Target, the glutaredoxin subunit of a class Ib ribonucleoside-diphosphate reductase from Paenibacillaceae: MSIKVYWREHCSQCKSVIEYFEEKKLPVDTIDVTYDQDKFQEMLSLGGIATPLIVIGEHVIHSFDRQKLDRMLEGVH

Starting antibody Fv: VH: QVQLVQSGGGVVQPGRSLKLSCLASGYAISKEVMNWVKQRPGRGLEWIGRIFGEKAVTHYNQDFKDRFTISRDKSKNTLYLQMNSLRPEDTAVYYCARLDFWLFDDWGQGTLVTVSS VL: DIQMTQSPSTLSASVGDRVTITCKASENIDDYLSWYQQKPGKAPKLLIYGASSLYTGVPSRFSGSGSGTDFTLTISSLQPDDFATYYCGQLYSLPVTFGQGTKVEVK

A model of the two together, with the target as the first chain:
């Protein structure tokens, strides 16, 4: 099981997502797309448009919703 | 200078096809995220789709997926929109654009397509 | 698809007025909202991204606010160059969708 968060500078929702996983004490691979076109296009290939994009295992989440994430972490782990 | 110059529009009859061109200068379109956007007269904007990456990955608005195809030619640094089975509601200005959410906002000048009998 | 509804459709204003345009999303889009300005015969130009961040070169009289479903573009003191049509667009999920536009015209 892996958790990835694609993020950029000046993205307040990105901060909220990263803080959520820190609160849960879960390891997260944070991927900065601010000035990295390869990483940005990697995010787009998953169906992303803007940051944050959250990937939990094989699930791609385009929104930050605490209740949805709580349910997914129960099901994925 | 970064520039997108569009061509290929015109007046066509319903059921016909057109291929719009968008020539880029100042950067390589094969390394960028390129988009097509439709605007009907006096109406808002509709996103058609995008193309990006070495493998020319495409994503489409489902409203256009069955009749419109986005492609590019790396050697000519040109983006294309193939429009098939044209209908009167396809009458619009079509824009090509390099878009993201914070850095790029580069648009072509627009190409008018008129579908009329 | 996420529908974006702007109000008003048309707004008459004078130079120096405070102008407020609203945009409502049919579902939660967090702050994944951009504002564009378009003048007749020209391509749109990005003004605001991330609901509230100014795009490079945009005058500080433009500001954006909101999150979730309700968003606002404000022009604090309207200038002659600001008479144009304004669009909001959501960048939360594909397909990208836009509001129908708000025309700001001379009173």

The heavy chain meets a helical patch at F40, Q41, L44 and S45, while CDR-H3 and the light chain reach loop residues including R8, I49, A50 and T51. H: and L: mark heavy- and light-chain residues, numbered sequentially along each chain; target residues have no prefix. All structures and binding changes are computational predictions, unconfirmed by measurement. Each variant is built on, and compared with, the best design so far.

L:Y32T+L:Y49N+L:S93P replaces a tyrosine hydrogen-bonded to the T51 and P52 backbone, another lying against R8, and a serine grazing I49. It is predicted to weaken binding. No reliable pose emerges, perhaps because the smaller side chains cannot cover the same loops.

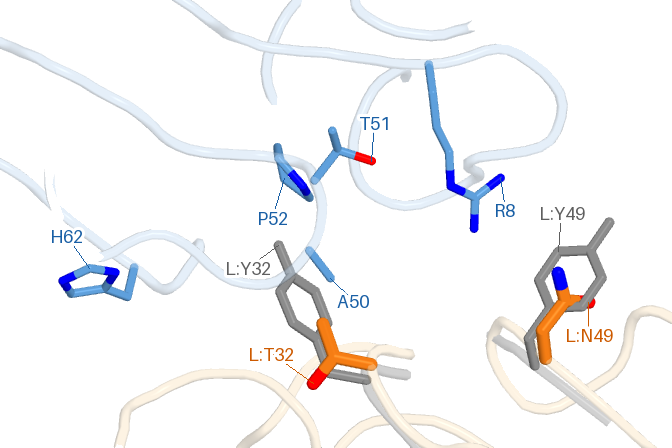
L:Y32T and L:Y49N on the earlier pose near R8 and A50–P52, with old side chains gray, new ones orange and target residues blue. The close-ups each come from a single predicted structure, whose polar contacts are dashed; only those that persist from model to model count as bonds in the text.

H:V33Y+H:R50W alters a valine against F40, Q41 and L44 and an arginine bonded to the L44 and G48 backbone. This is expected to be a weaker binder. Its placement is uncertain; two large rings may crowd L44.

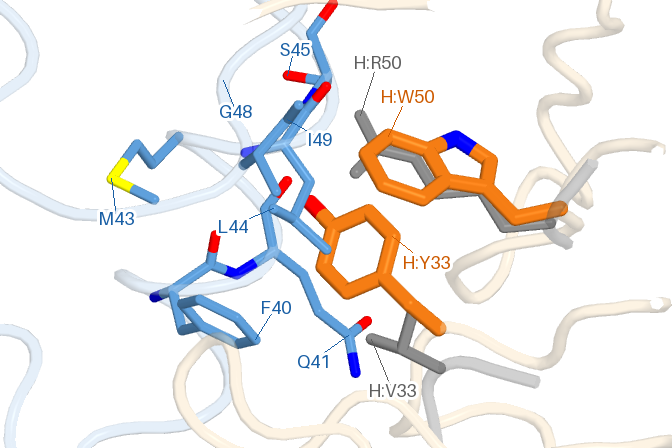
H:V33Y and H:R50W on the earlier pose near F40, Q41, L44 and G48.

H:F104N+L:Y92N removes a ring skimming Q37 and a tyrosine hydrogen-bonded to S63. Predicted affinity is essentially unchanged, and the starting design stays. Neither asparagine makes firm contact, suggesting that the S63 bond is dispensable.

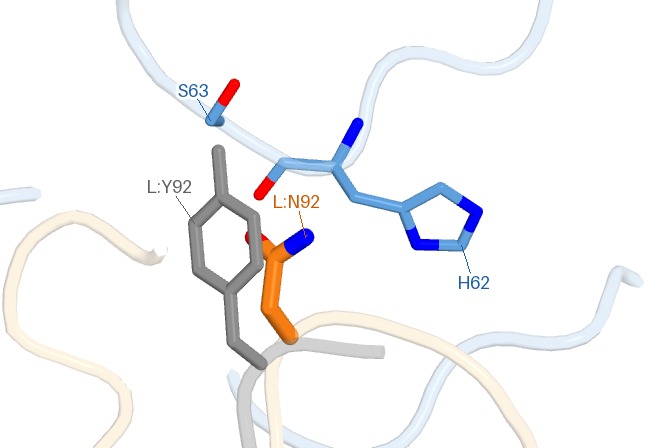
L:Y92N beside H62 and S63.

H:W102Y+L:Y92R+L:S93A changes the tryptophan spanning R8, V33 and F40, along with the tyrosine at S63 and the serine near I49. Binding is expected to stay about the same, and the mutations are dropped. H:Y102 reaches only R8, while L:R92 preserves the bond to S63.

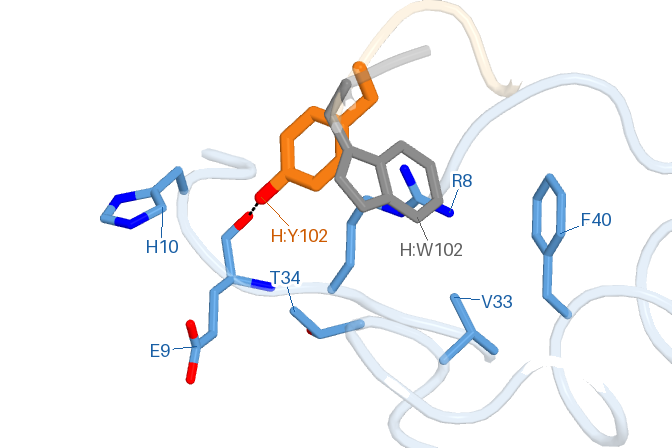
H:W102Y near R8, V33 and F40.

In H:F104R+L:L91I, the old residues brush Q37 and rest against I49, respectively. The predicted effect is again neutral, so neither mutation is kept. Isoleucine maintains the nonpolar contact with I49, although the light chain loses packing against P52 and R8.

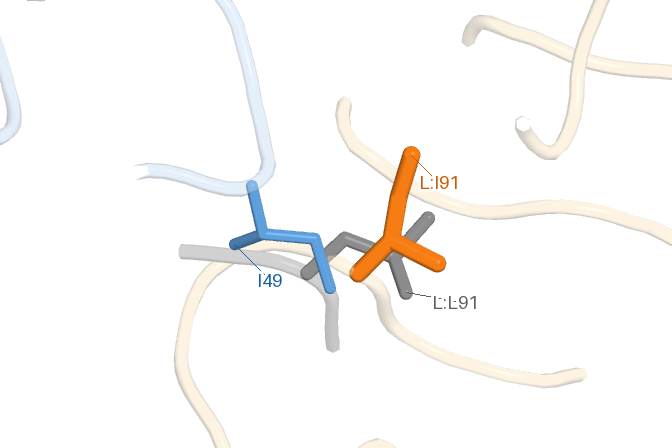
L:L91I beside I49.

H:E32S+H:F101Y replaces a glutamate at the fringe of Q41 and a phenylalanine against I49. The pair is predicted to strengthen binding greatly and becomes the best design so far. The pose shifts: H:Y101 lies against T34, Q37 and F40 and bonds to the D36 and Q37 backbone. H:D100 gains a hydrogen bond to Q37, and H:W102 one to the I49 backbone. H:S32 still only skims Q41, but losing the larger, charged glutamate may permit this reseating. Neither mutation is tested alone.

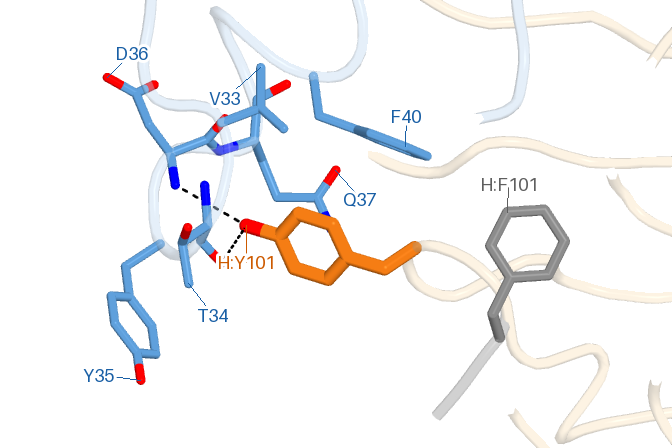
H:F101Y near T34, D36, Q37 and F40, with the old binder laid onto the new pose.

H:F52R+H:Y101Q+L:Y32F changes the ring over Q41, L44 and S45, the newly seated CDR-H3 tyrosine, and a tyrosine now hydrogen-bonded to R8 and T51. It is expected to reduce affinity sharply. The complex cannot be placed reliably, plausibly because nonpolar packing and hydrogen bonds are surrendered together.

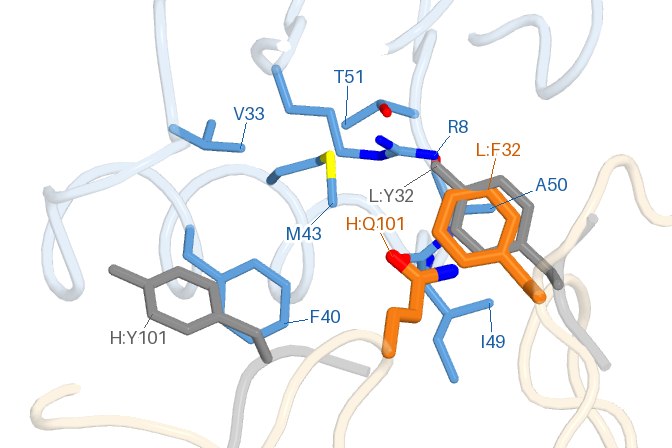
H:Y101Q and L:Y32F on the earlier pose near R8, F40, I49 and T51.

H:H59S+L:D30I+L:Y92I replaces a histidine against S45, an aspartate grazing Q13, and a tyrosine now only loosely touching residues such as A50 and S63. A much weaker binder is expected. There is no dependable pose, and these modest contacts do not readily explain the loss.

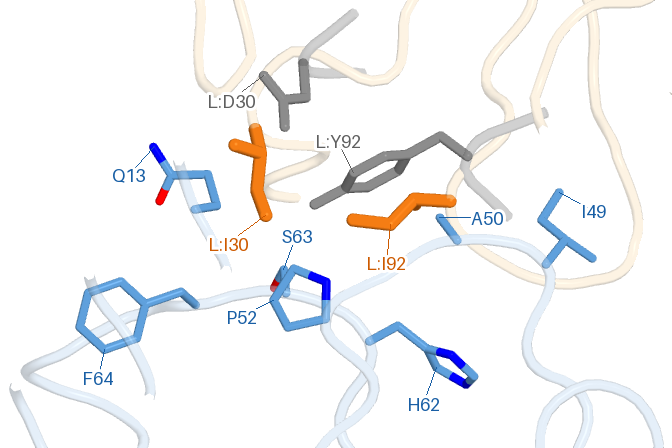
L:D30I and L:Y92I near Q13, A50, H62 and S63.

H:V33Y+L:Y92F+L:L94I alters the valine against Q41 and L44, the same loose tyrosine, and a leucine against I49. It is predicted to weaken binding substantially. As with the earlier H:V33Y variant, the pose is unresolved, hinting that a ring fits poorly against the helix here.

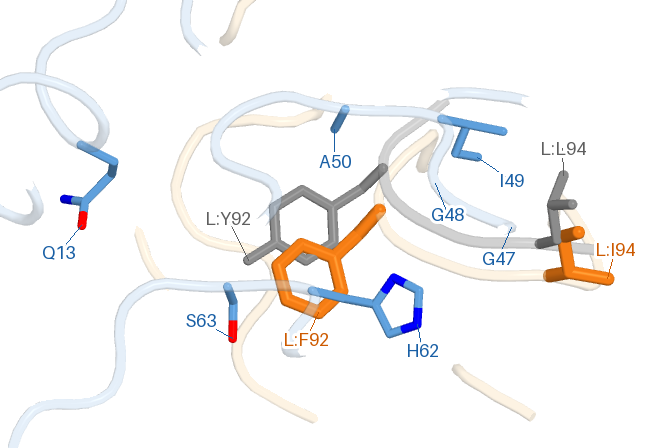
L:Y92F and L:L94I near I49, A50 and S63.

H:L99V+L:L91I changes two leucines, the first at the edge of I49 and the second firmly against it. Affinity is expected to fall steeply. L:I91 keeps its contact, but H:V99 makes no steady one, and H:W102 loses T51. Since L:L91I appeared in a neutral variant, H:L99 may help shape CDR-H3, although that comparison involves a different pose.

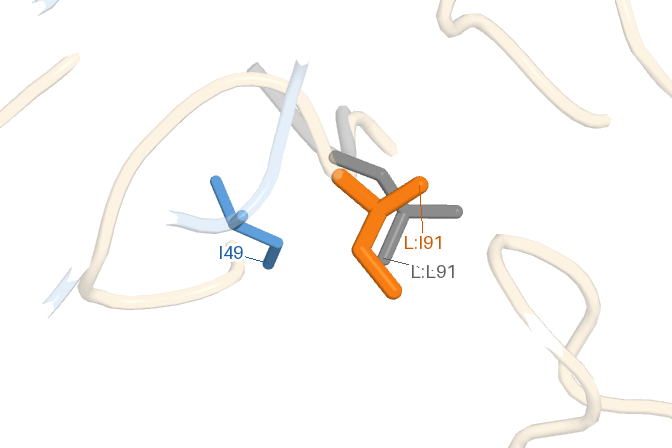
L:L91I next to I49.

H:K31R+H:L99G+L:L91Y revisits both leucines and replaces a lysine whose backbone bonds to Q41. This too is expected to be a far weaker binder. No clear pose forms; glycine may loosen CDR-H3, and tyrosine may crowd I49.

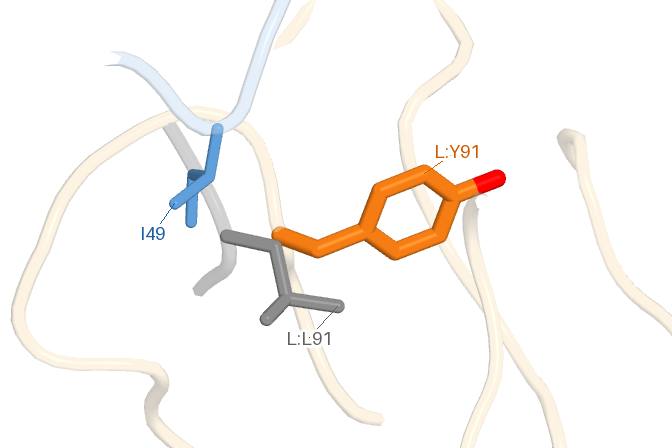
L:L91Y beside I49.

H:G53H+L:Y92A changes a glycine whose backbone bonds to Q41 and the loosely engaged tyrosine. Predicted binding hardly moves, and the variant is set aside. Histidine retains the backbone bond and alanine grazes I49 and A50, suggesting latitude at both positions.

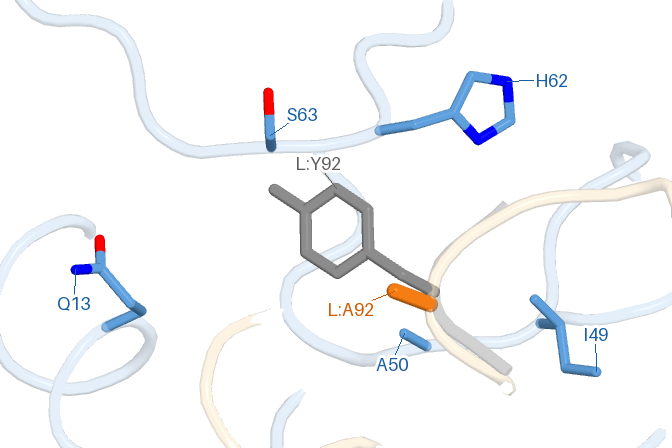
L:Y92A near I49, A50 and S63.

H:S32W+L:Y32E replaces the serine near Q41 and the tyrosine bonded to R8 and T51. It is expected to reduce affinity. Tryptophan reaches Q37 and glutamate forms a salt bridge with R8, but the bonds to T51 and between H:D100 and Q37 disappear. The new contacts apparently do not compensate.

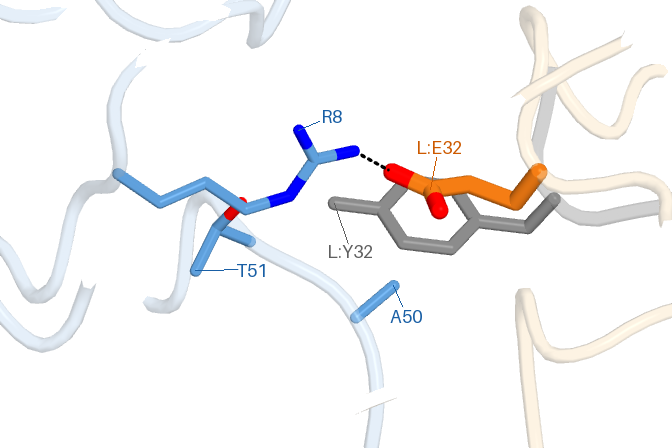
L:Y32E near R8, A50 and T51.

H:R50W+H:Y101F+L:S93G changes the arginine and tyrosine that bond to target backbone, plus the serine skimming I49. The combination is predicted to strengthen binding and is carried forward. H:W50 lies against L44 and I49, H:F101 spreads across T34–Q37 and F40, and L:G93 remains peripheral. Packing may offset the lost hydrogen bonds. The restored phenylalanine stays at the new site, so the hydroxyl seems unnecessary for holding it there.

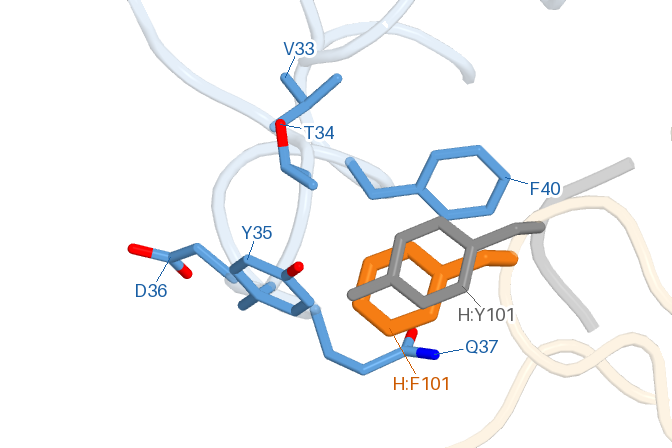
H:Y101F near T34–Q37 and F40.

H:V33W+H:F52Y+H:D100E enlarges two residues against Q41 and L44 and lengthens the aspartate bonded to Q37. A large drop in affinity is predicted. Once more, a variant with a ring at H:33 has no trustworthy pose, though the other mutations may contribute.

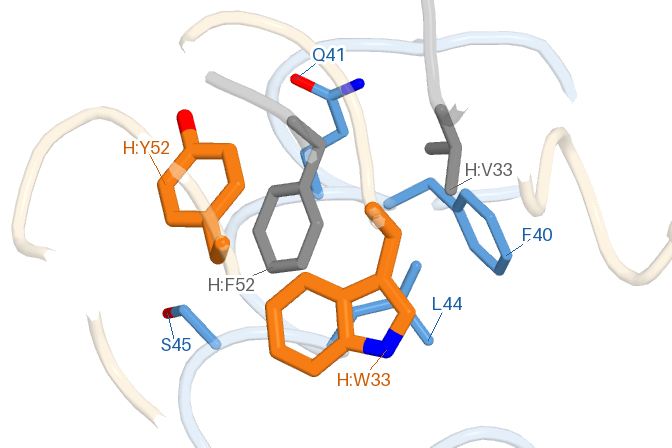
H:V33W and H:F52Y near F40, Q41, L44 and S45.

H:I29V+H:W50R+H:F52I changes an isoleucine without steady target contact, the tryptophan against L44 and I49, and the phenylalanine over Q41, L44 and S45. It is expected to enhance affinity and is kept. H:R50 regains its bonds to the L44 and G48 backbone, H:I52 still covers Q41 and L44, and H:V29 stays off the target. H:V57 now meets S45 and L:D30 bonds to Q13, while H:G53 loses its bond to Q41. The smaller isoleucine may let CDR-H2 settle against the helix, but its contribution is not isolated.

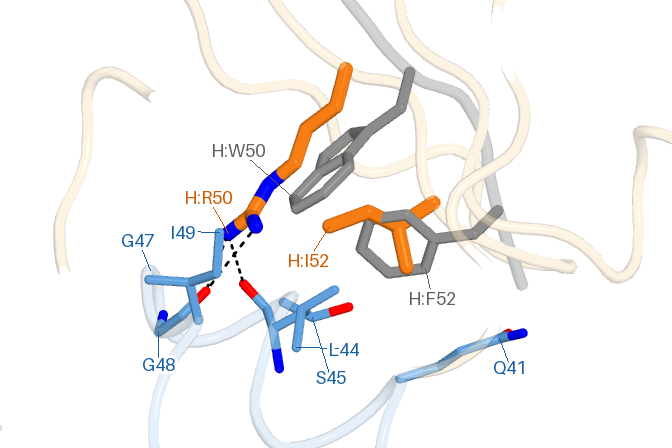
H:W50R and H:F52I near Q41, L44, S45 and G48.

This last variant is the best overall. It differs from the start by H:I29V+H:E32S+H:F52I+L:S93G and is expected to be a much stronger binder, with a confidently modelled interface.

Final design: VH: QVQLVQSGGGVVQPGRSLKLSCLASGYAVSKSVMNWVKQRPGRGLEWIGRIIGEKAVTHYNQDFKDRFTISRDKSKNTLYLQMNSLRPEDTAVYYCARLDFWLFDDWGQGTLVTVSS VL: DIQMTQSPSTLSASVGDRVTITCKASENIDDYLSWYQQKPGKAPKLLIYGASSLYTGVPSRFSGSGSGTDFTLTISSLQPDDFATYYCGQLYGLPVTFGQGTKVEVK

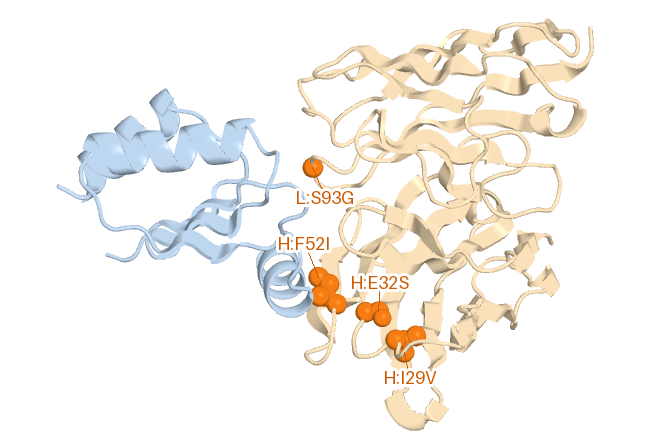
The final complex, with the target pale blue, the binder pale orange and side chains differing from the start as orange spheres.

The predictions favor compact nonpolar residues against Q41 and L44, as at H:V33 and H:I52, and an aromatic ring at H:101 across T34–Q37 and F40. H:W102 spans R8, V33, F40 and T51, while L:L91 and L:L94 cover I49. Around this packing, they favor hydrogen-bonding partners: H:D100 for Q37, L:Y32 for R8 and T51, and H:R50 for the L44 and G48 backbone, although tryptophan can also serve at H:50. Serine at H:32 accompanies every gain, and L:92 accepts several replacements.

The predictions argue against rings at H:33, shortening H:L99, and replacing L:Y32. Because mutations always came in groups, these preferences are inferences from patterns across variants.